Q: The target is an HTH arsR-type domain-containing protein from Micrococcaceae: MAIGLMGNRARVDILRRLSMLGPSTIGRLQAAVDISRPSLNRHLDFLAEAGLVQTDPPAGMRHGKDVVYMVQSSRVRELTQEYISYVEGL

The starting nanobody, numbered sequentially along its chain, is: EVQLVESGGGLVQPGGSLRLSCTASGMTSSNNYLGWYRQAPGNQRELAATINNDGTAYYADSVKGRFTISRDKNTVYLQMNSLKPEDTAVYYCHLFEVFSGSSGADYWGQGTQVTVSS

Computed backbone of the complex, before any changes:
């Protein structure tokens, strides 16, 4: 997971921008990143499934509502540390 | 004009408790989130807890079971129990208003210092 995240520039950029913005809808986030809406949706789905991003409403309860995305910073830090350990042969 | 007024920070020993409060005024959206982000020195600002105006609460994993967020109209409270030195940070009240078309606006308070130290 950490290698797949760190090797994907778009996903890292999304996490960076969302961390800077705070809770955001996809429209607000798209204004801050240079990524097509379909690609952004796909990346956000990945990040949410990986537990790096929380959503409101939660997955499966959305019912056509505007979804708000929030970064789980503690999980991001854990995966970053896992990546560093891998690179260092640990 | 949206305004956020925070209070309740301070110095407390490990294992202690604090209660933060924040009152928001000037909101225009009925779909909004009031809550708390925190920032320790040298770190990025991170979610601690937030609550929708319908009462649904969301917590960072690092505070689950220790922090409780609650909301009465435009005032949000964060009850922080079993405090640890790692909870030391500036806590910022945060409002996010959701607008149609998947848009929104966010507002930040000035922050209140919480220090957990023996």
């Amino acid at each position: 997971m950490a290698i797949g995240l760190m090797g994907n520039r778009a996903r890292v950029d999304i996490l960076r921008r969302l961390s800077m913005l705070g809770p955001s809808t996809i429209g607000r986030l798209q204004a801050a990143v240079d990524i097509s809406r379909p690609s952004l949706n796909r990346h956000l789905d990945f990040l949410a499934e990986a537990g790096l991003v929380q959503t409101d409403p939660p997955a499966g309860m959305r019912h056509g509502k505007d979804v708000v995305y929030m970064v789980q910073s503690s999980r991001v830090r854990e995966l970053t540390q896992e990546y560093i350990s891998y690179v260092e042969g640990l | 004009e949206v305004q956020l007024v925070e209070s309740g920070g301070g110095l407390v020993q490990p294992g202690g408790s604090l209660r933060l409060s924040c009152t928001a005024s000037g909101m225009t959206s009925s779909n909004n989130y009031l809550g708390w982000y925190r920032q320790a020195p040298g770190n990025q600002r991170e979610l601690a807890a937030t609550i929708n105006n319908d009462g649904t609460a969301y917590y960072a994993d690092s505070v689950k079971g220790r922090f409780t967020i609650s909301r009465d109209k435009n005032t949000v409270y964060l009850q922080m129990n079993s405090l640890k030195p790692e909870d030391t940070a500036v806590y910022y009240c945060h409002l996010f208003e959701v607008f149609s078309g998947s848009s929104g606006a966010d507002y930040w308070g000035q922050g209140t210092q919480v220090t957990v130290s023996s």

A: All structures and binding outcomes here are predictions from modeled complexes, not measurements.

Q: Are arginine in place of the binder's Tyr33 and lysine in place of Gly104 likely to strengthen binding?

A: No, they probably weaken it greatly. Tyr33, in CDR1, hydrogen-bonds to target Asp56 and lies against it and Val68, while Gly104, in CDR3, grazes target Thr25 and Arg28. The mutant has no reliable pose. Lysine may be repelled by Arg28, but either substitution could be responsible.

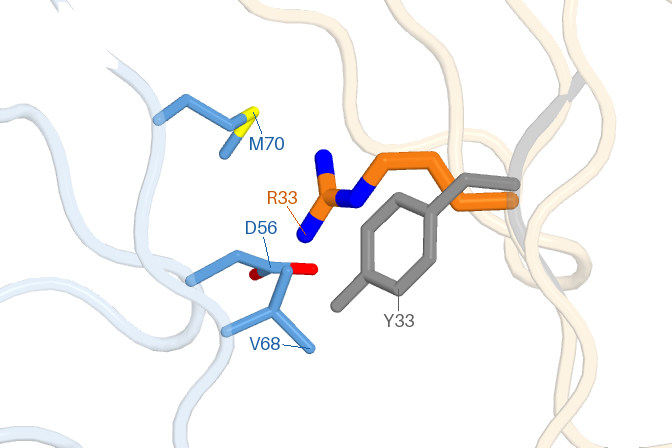
Arginine in place of Tyr33, overlaid on the earlier pose near Asp56, Val68 and Met70, with the old side chain gray, the new orange and target residues blue. Each close-up shows one of several predicted models, with close polar atoms joined by dashes; only those that persist from model to model count as bonds in the text.

Q: Do leucine in place of Gly104 and glutamine in place of Asp106 weaken or strengthen the association?

A: They are predicted to weaken it sharply. CDR3's Asp106 forms a salt bridge with target Arg28, which neutral glutamine cannot, and leucine adds bulk nearby. With no convincing complex, the cause stays open.

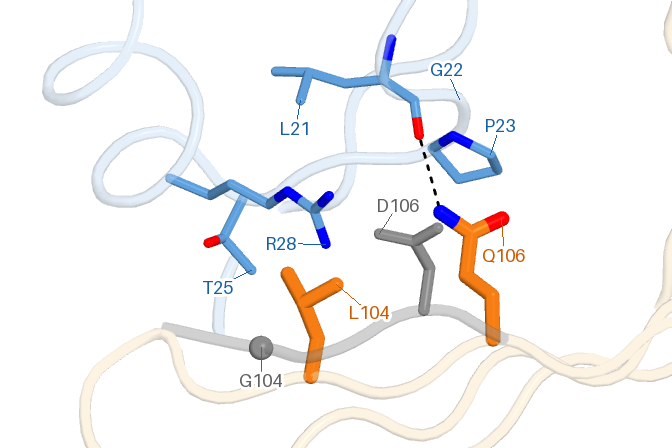
Leucine at 104 and glutamine at 106, with target Pro23, Thr25 and Arg28.

Q: Would alanine in place of Asn52 and isoleucine in place of Phe96 make the binder better?

A: Probably not; it looks far worse, with no dependable pose. Asn52, in CDR2, hydrogen-bonds to target Asp56, and CDR3's Phe96 covers target Pro23, Ser24, Thr25, Arg28 and Val68. Losing either the polar group or the broad ring could matter.

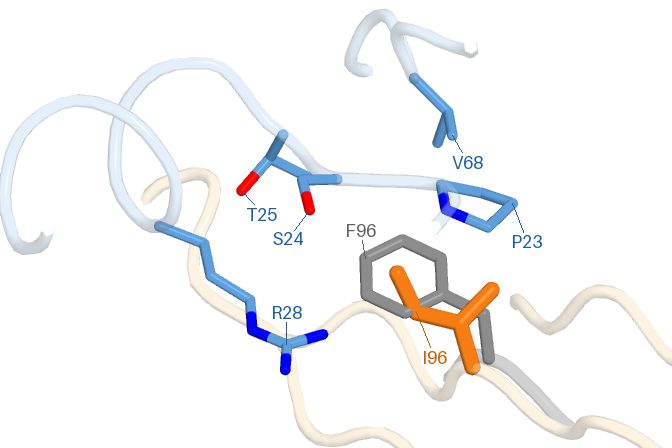
Isoleucine in place of Phe96, with target Pro23, Ser24, Thr25, Arg28 and Val68.

Q: Is binding diminished with leucine in place of Phe96 and aspartate in place of Ser102?

A: No, predicted binding is about the same, so the starting design remains the parent sequence, the best so far. Leucine reaches only target Pro23 and Val68. In CDR3, Asp102 keeps serine's backbone hydrogen bonds to target Thr25 and Asp66 and gains a salt bridge with Arg37, but sits near Asp66's like charge. Gains and losses may cancel.

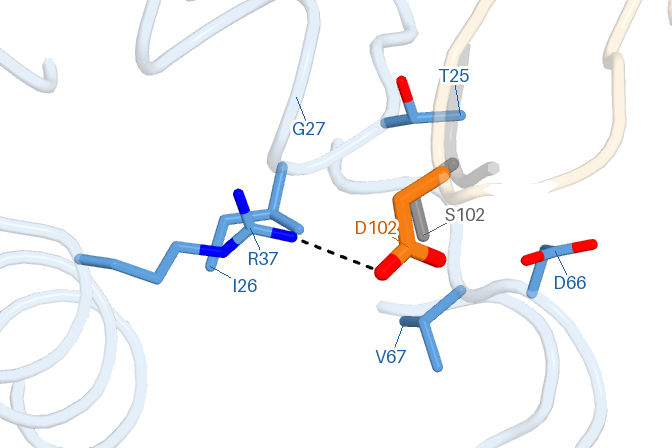
Aspartate in place of Ser102, with target Thr25, Arg37 and Asp66.

Q: Can you tell me whether asparagine in place of Ser100 improves or worsens binding?

A: Neither; it looks neutral in the model and is not kept. This CDR3 serine only brushes target Asp66, and asparagine finds no lasting partner, so little seems at stake.

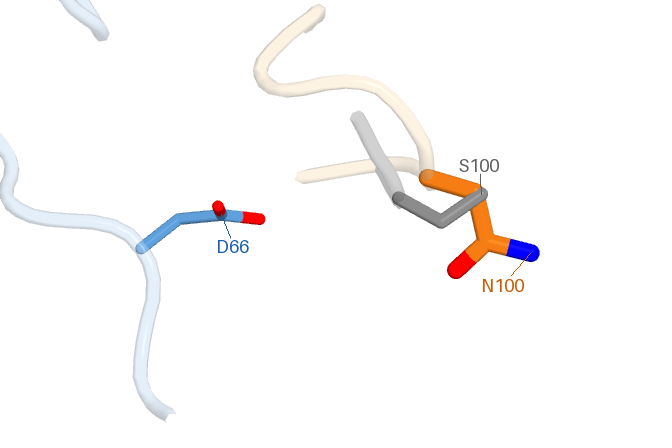
Asparagine in place of Ser100, with target Asp66.

Q: Is leucine in place of Asp106 likely to strengthen binding?

A: Yes, likely, and this mutant becomes the parent sequence. The salt bridge with target Arg28 gives way to packing on the target loop at Gly22 and Pro23, while binder Val98 settles against target Thr25 and Asp66. Covering that nonpolar patch may be worth more than the charge pair.

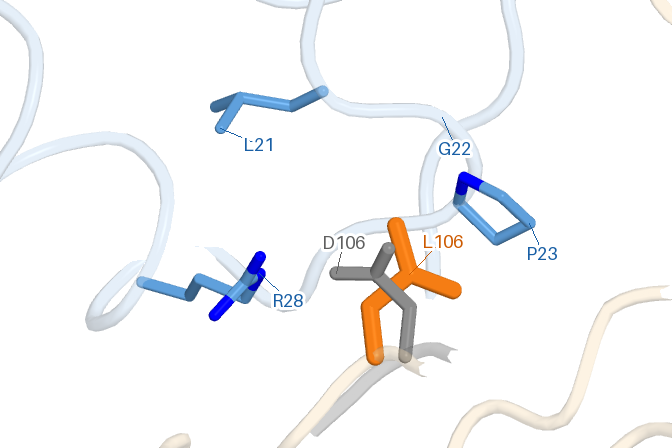
Leucine in place of Asp106, with target Gly22, Pro23 and Arg28.

Q: Does proline in place of Gly101 weaken or strengthen the association?

A: It weakens the predicted association severely, leaving no reliable pose. Gly101 has no stable target contact, so contacts do not explain this. Proline restricts the backbone, which may disturb CDR3 in this particular sequence.

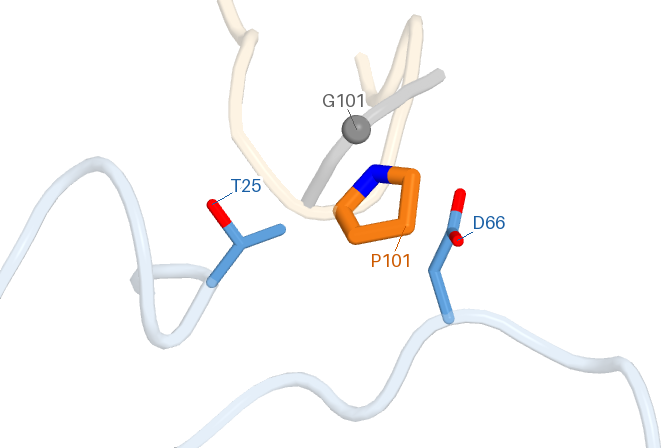
Proline in place of Gly101, with target Thr25 and Asp66.

Q: Would proline in place of Ser103 make the binder better?

A: Probably not; it looks much worse. The backbone of this CDR3 serine hydrogen-bonds to target Thr25. Proline lacks an amide hydrogen and stiffens the loop, either of which might explain why the mutant finds no convincing placement.

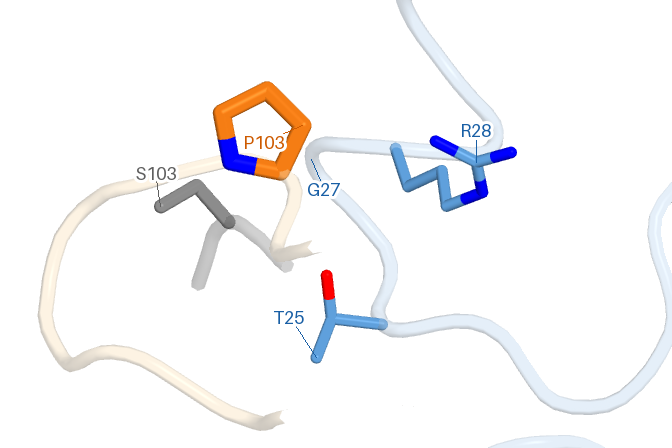
Proline in place of Ser103, with target Thr25, Gly27 and Arg28.

Q: Is binding diminished with glycine in place of Tyr59 and tryptophan in place of Phe96?

A: Yes, it is predicted to be diminished. CDR2 loses the backbone hydrogen bond from position 59 to target Gln54. Tryptophan touches the same residues as phenylalanine, but the pose shifts, and binder Tyr33 trades packing on target Asp56 for Pro23. A looser backbone or a larger ring could be the cause.

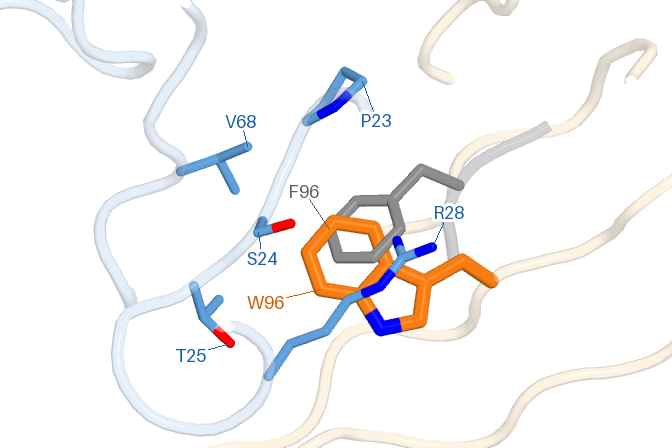
Tryptophan in place of Phe96, with target Pro23, Ser24, Thr25, Arg28 and Val68.

Q: Do leucine in place of Phe96 and serine in place of Leu106 improve or worsen binding?

A: They worsen predicted binding. Leu96 again reaches only target Pro23 and Val68, and Ser106 exchanges packing on Gly22 and Pro23 for a hydrogen bond to the backbone of target Leu21. Together they probably cover too little of this loop.

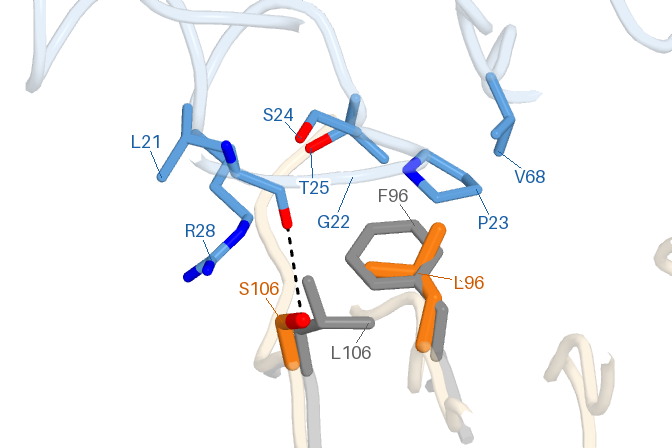
Leucine at 96 and serine at 106, with target Leu21, Gly22, Pro23 and Val68.

Q: Are tyrosine in place of Phe96 and leucine in place of Ser102 likely to strengthen binding?

A: No, they probably weaken it badly, and no trustworthy pose emerges. In the parent sequence, Ser102 hydrogen-bonds to target Asp66 and, through its backbone, to Thr25, Gly27 and Arg28. Leucine may suit that polar site poorly, or tyrosine's hydroxyl may crowd the ring's seat.

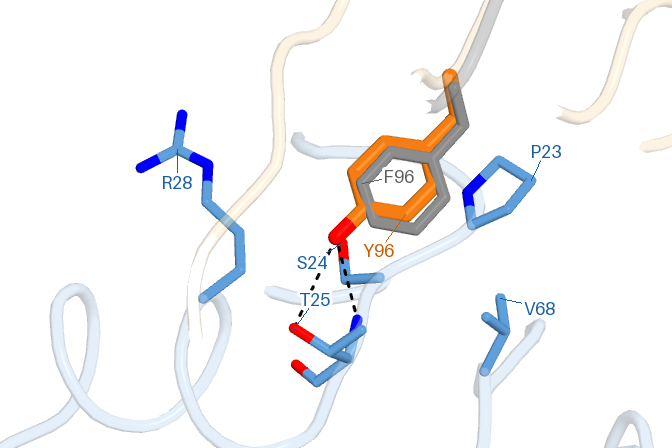
Tyrosine in place of Phe96, with target Pro23, Ser24, Thr25, Arg28 and Val68.

Q: Do isoleucine in place of Tyr59 and leucine in place of Val98 weaken or strengthen the association?

A: They are expected to weaken it greatly. Tyr59's backbone bonds to target Gln54, and CDR3's Val98 rests on target Thr25 and Asp66. Leucine might fit poorly there, but without a reliable pose neither substitution can be singled out.

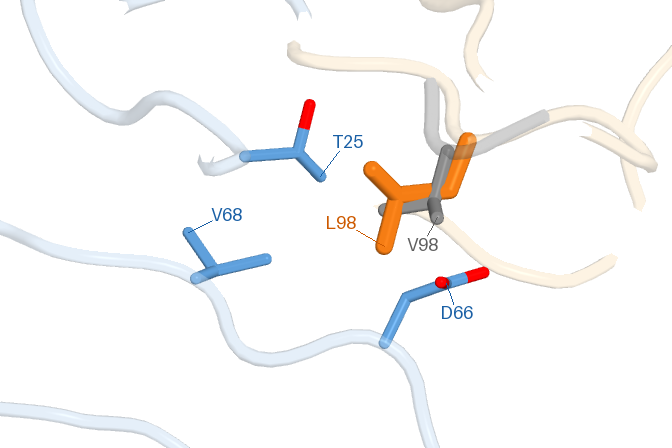
Leucine in place of Val98, overlaid on the earlier pose near target Thr25, Asp66 and Val68.

Q: Would aspartate in place of Asn53 and serine in place of Asp54 make the binder better?

A: Probably, yes, and both enter the parent sequence. The old Asp54 just brushes target Lys65, and neither new CDR2 residue touches the target consistently, so contacts leave the gain unexplained.

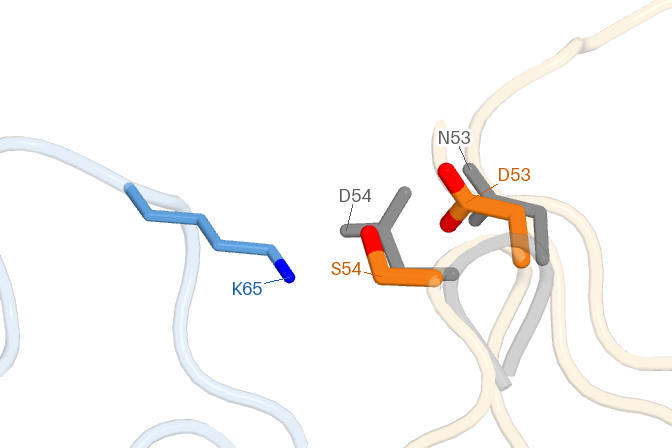
Aspartate at 53 and serine at 54, with target Lys65.

Q: Is binding diminished with serine in place of Asn52 and threonine in place of Val98?

A: Yes, greatly, in the prediction. Serine loses the hydrogen bond to target Asp56, perhaps being too short, and threonine keeps target Thr25 but loses Asp66. The pose also shifts, and binder Tyr33 stops packing on Asp56.

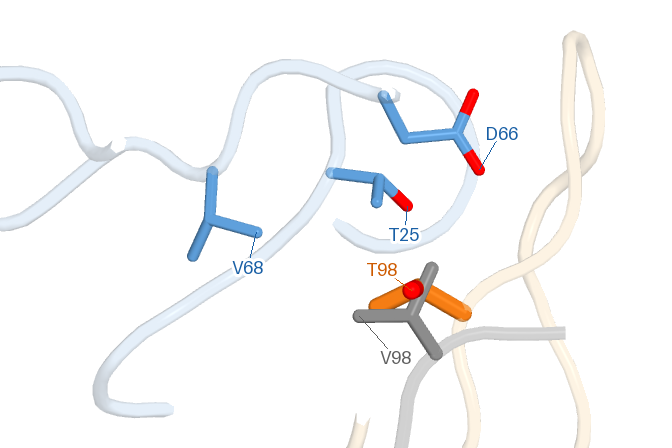
Threonine in place of Val98, with target Thr25, Asp66 and Val68.

Q: Do tryptophan in place of Asn31 and leucine in place of Tyr58 improve or worsen binding?

A: They worsen predicted binding substantially. CDR2's Tyr58 lies on target Thr55, Asp56 and Met70 and hydrogen-bonds to Asp56; leucine keeps only Met70. In CDR1, Asn31 grazes target Lys65, whereas tryptophan leans on Asp66, and binder Val98 loses its packing. Either change could contribute.

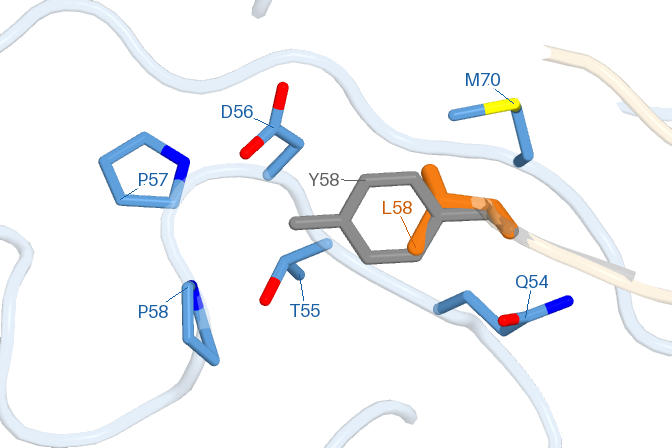
Leucine in place of Tyr58, with target Thr55, Asp56 and Met70.

Q: Are leucine in place of Tyr33 and proline in place of Gly101 likely to strengthen binding?

A: Yes, likely, and both join the parent sequence. Leucine gives up the hydrogen bond to target Asp56 but still packs on it and Val68, and adds Met70, suiting these nonpolar strand residues. Pro101 rests on target Asp66 and makes backbone hydrogen bonds with Thr25 and Gly27. The same proline fared badly earlier, so its effect apparently depends on Leu33 or the intervening CDR2 substitutions.

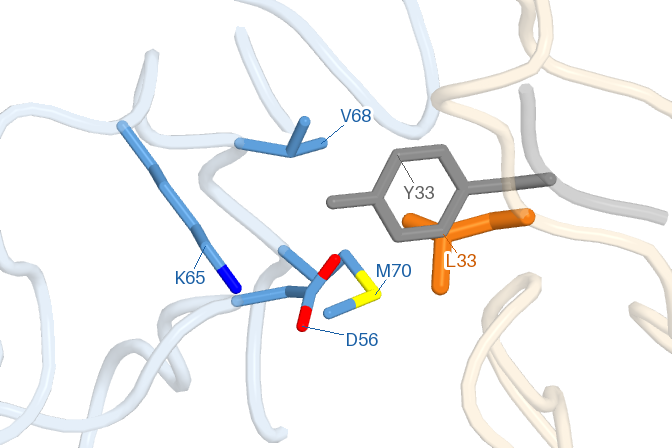
Leucine in place of Tyr33, with target Asp56, Val68 and Met70.

Q: Do histidine in place of Leu33 and asparagine in place of Tyr58 weaken or strengthen the association?

A: They weaken it sharply in the model, which finds no dependable pose. Both original residues pack on target Asp56 and Met70, and more polar replacements probably cover that surface poorly.

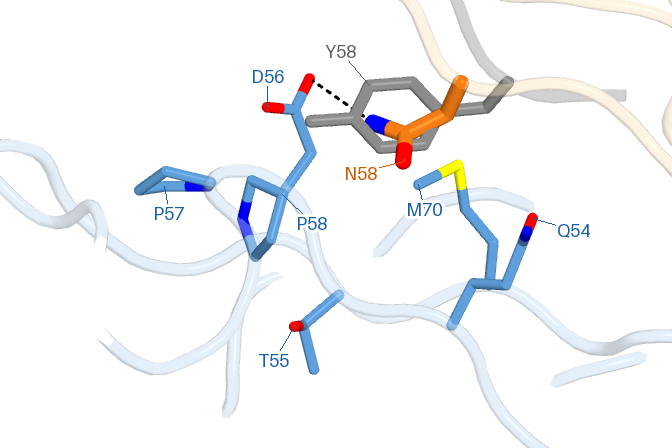
Asparagine in place of Tyr58, with target Thr55, Asp56 and Met70.

Q: Would arginine in place of Asn52 and phenylalanine in place of Leu106 make the binder better?

A: Probably not; it looks far worse, with no convincing complex. Asn52 hydrogen-bonds to and packs on target Asp56, and Leu106 rests on target Pro23. Arginine complements Asp56's charge, but either larger side chain may lack room.

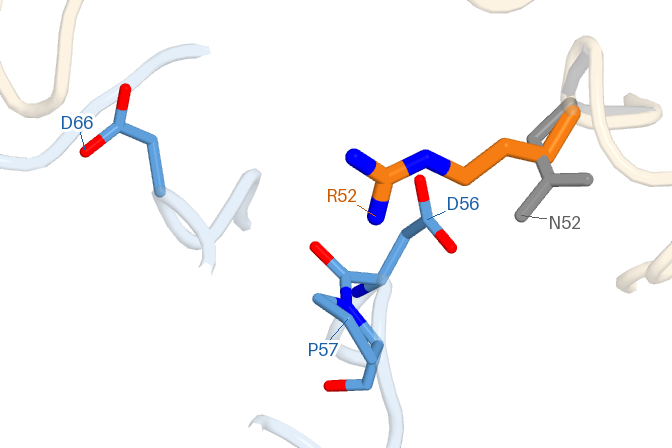
Arginine in place of Asn52, overlaid on the earlier pose near target Asp56, Pro57 and Asp66.

Q: Is binding diminished with aspartate in place of Ser102 and threonine in place of Gly104?

A: No, it is predicted to be enhanced, and both are kept. Ser102 now only skims the target, whereas aspartate forms a salt bridge with Arg37, in a target helix. Thr104 replaces glycine's backbone hydrogen bond to target Arg28 with packing on Thr25. Either or both may account for the gain.

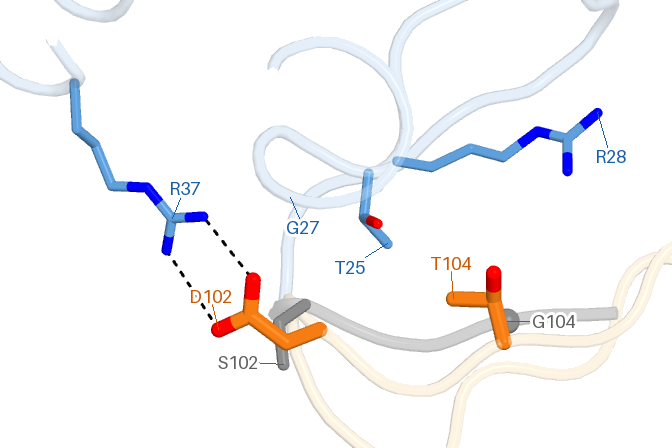
Aspartate at 102 and threonine at 104, with target Thr25, Arg28 and Arg37.

Q: Which design is best overall?

A: That last mutant, which is predicted to bind far better than the start: EVQLVESGGGLVQPGGSLRLSCTASGMTSSNNLLGWYRQAPGNQRELAATINDSGTAYYADSVKGRFTISRDKNTVYLQMNSLKPEDTAVYYCHLFEVFSPDSTALYWGQGTQVTVSS

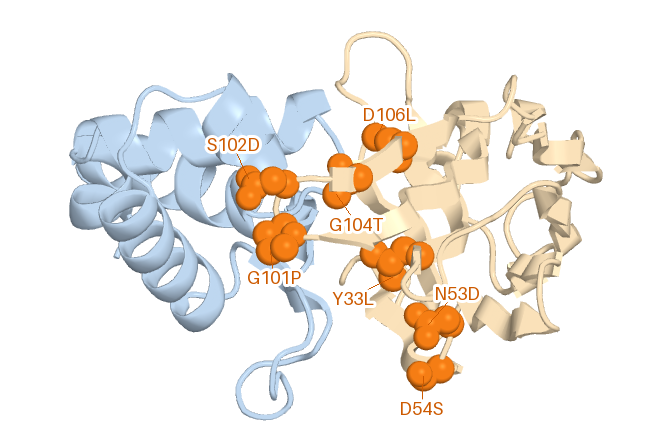
The final complex, target pale blue and binder pale orange, with side chains that differ from the start as orange spheres.

Q: What does this target want from a binder?

A: The predictions favor nonpolar cover for the target loop around Pro23, from the binder's Phe96, Leu106 and framework Tyr37. On the target strands carrying Asp56, Val68 and Met70, they favor Leu33 for packing, with Asn52 and Tyr58 hydrogen-bonding to Asp56. Binder Tyr59 adds backbone bonds to target Gln54 and Gln72. Compact Val98, Pro101 and Thr104 suit target Thr25, while acidic Asp102 and framework Glu46 pair with target Arg37 and Arg77.

They disfavor proline at binder position 103, and at 101 without the accompanying substitutions. Mutants that replace Asn52, Tyr58, Tyr59 or Val98, or put long side chains at 104, also fare poorly, and none that replaces Phe96 improves. Those all involve paired substitutions, so they are cautions rather than firm rules.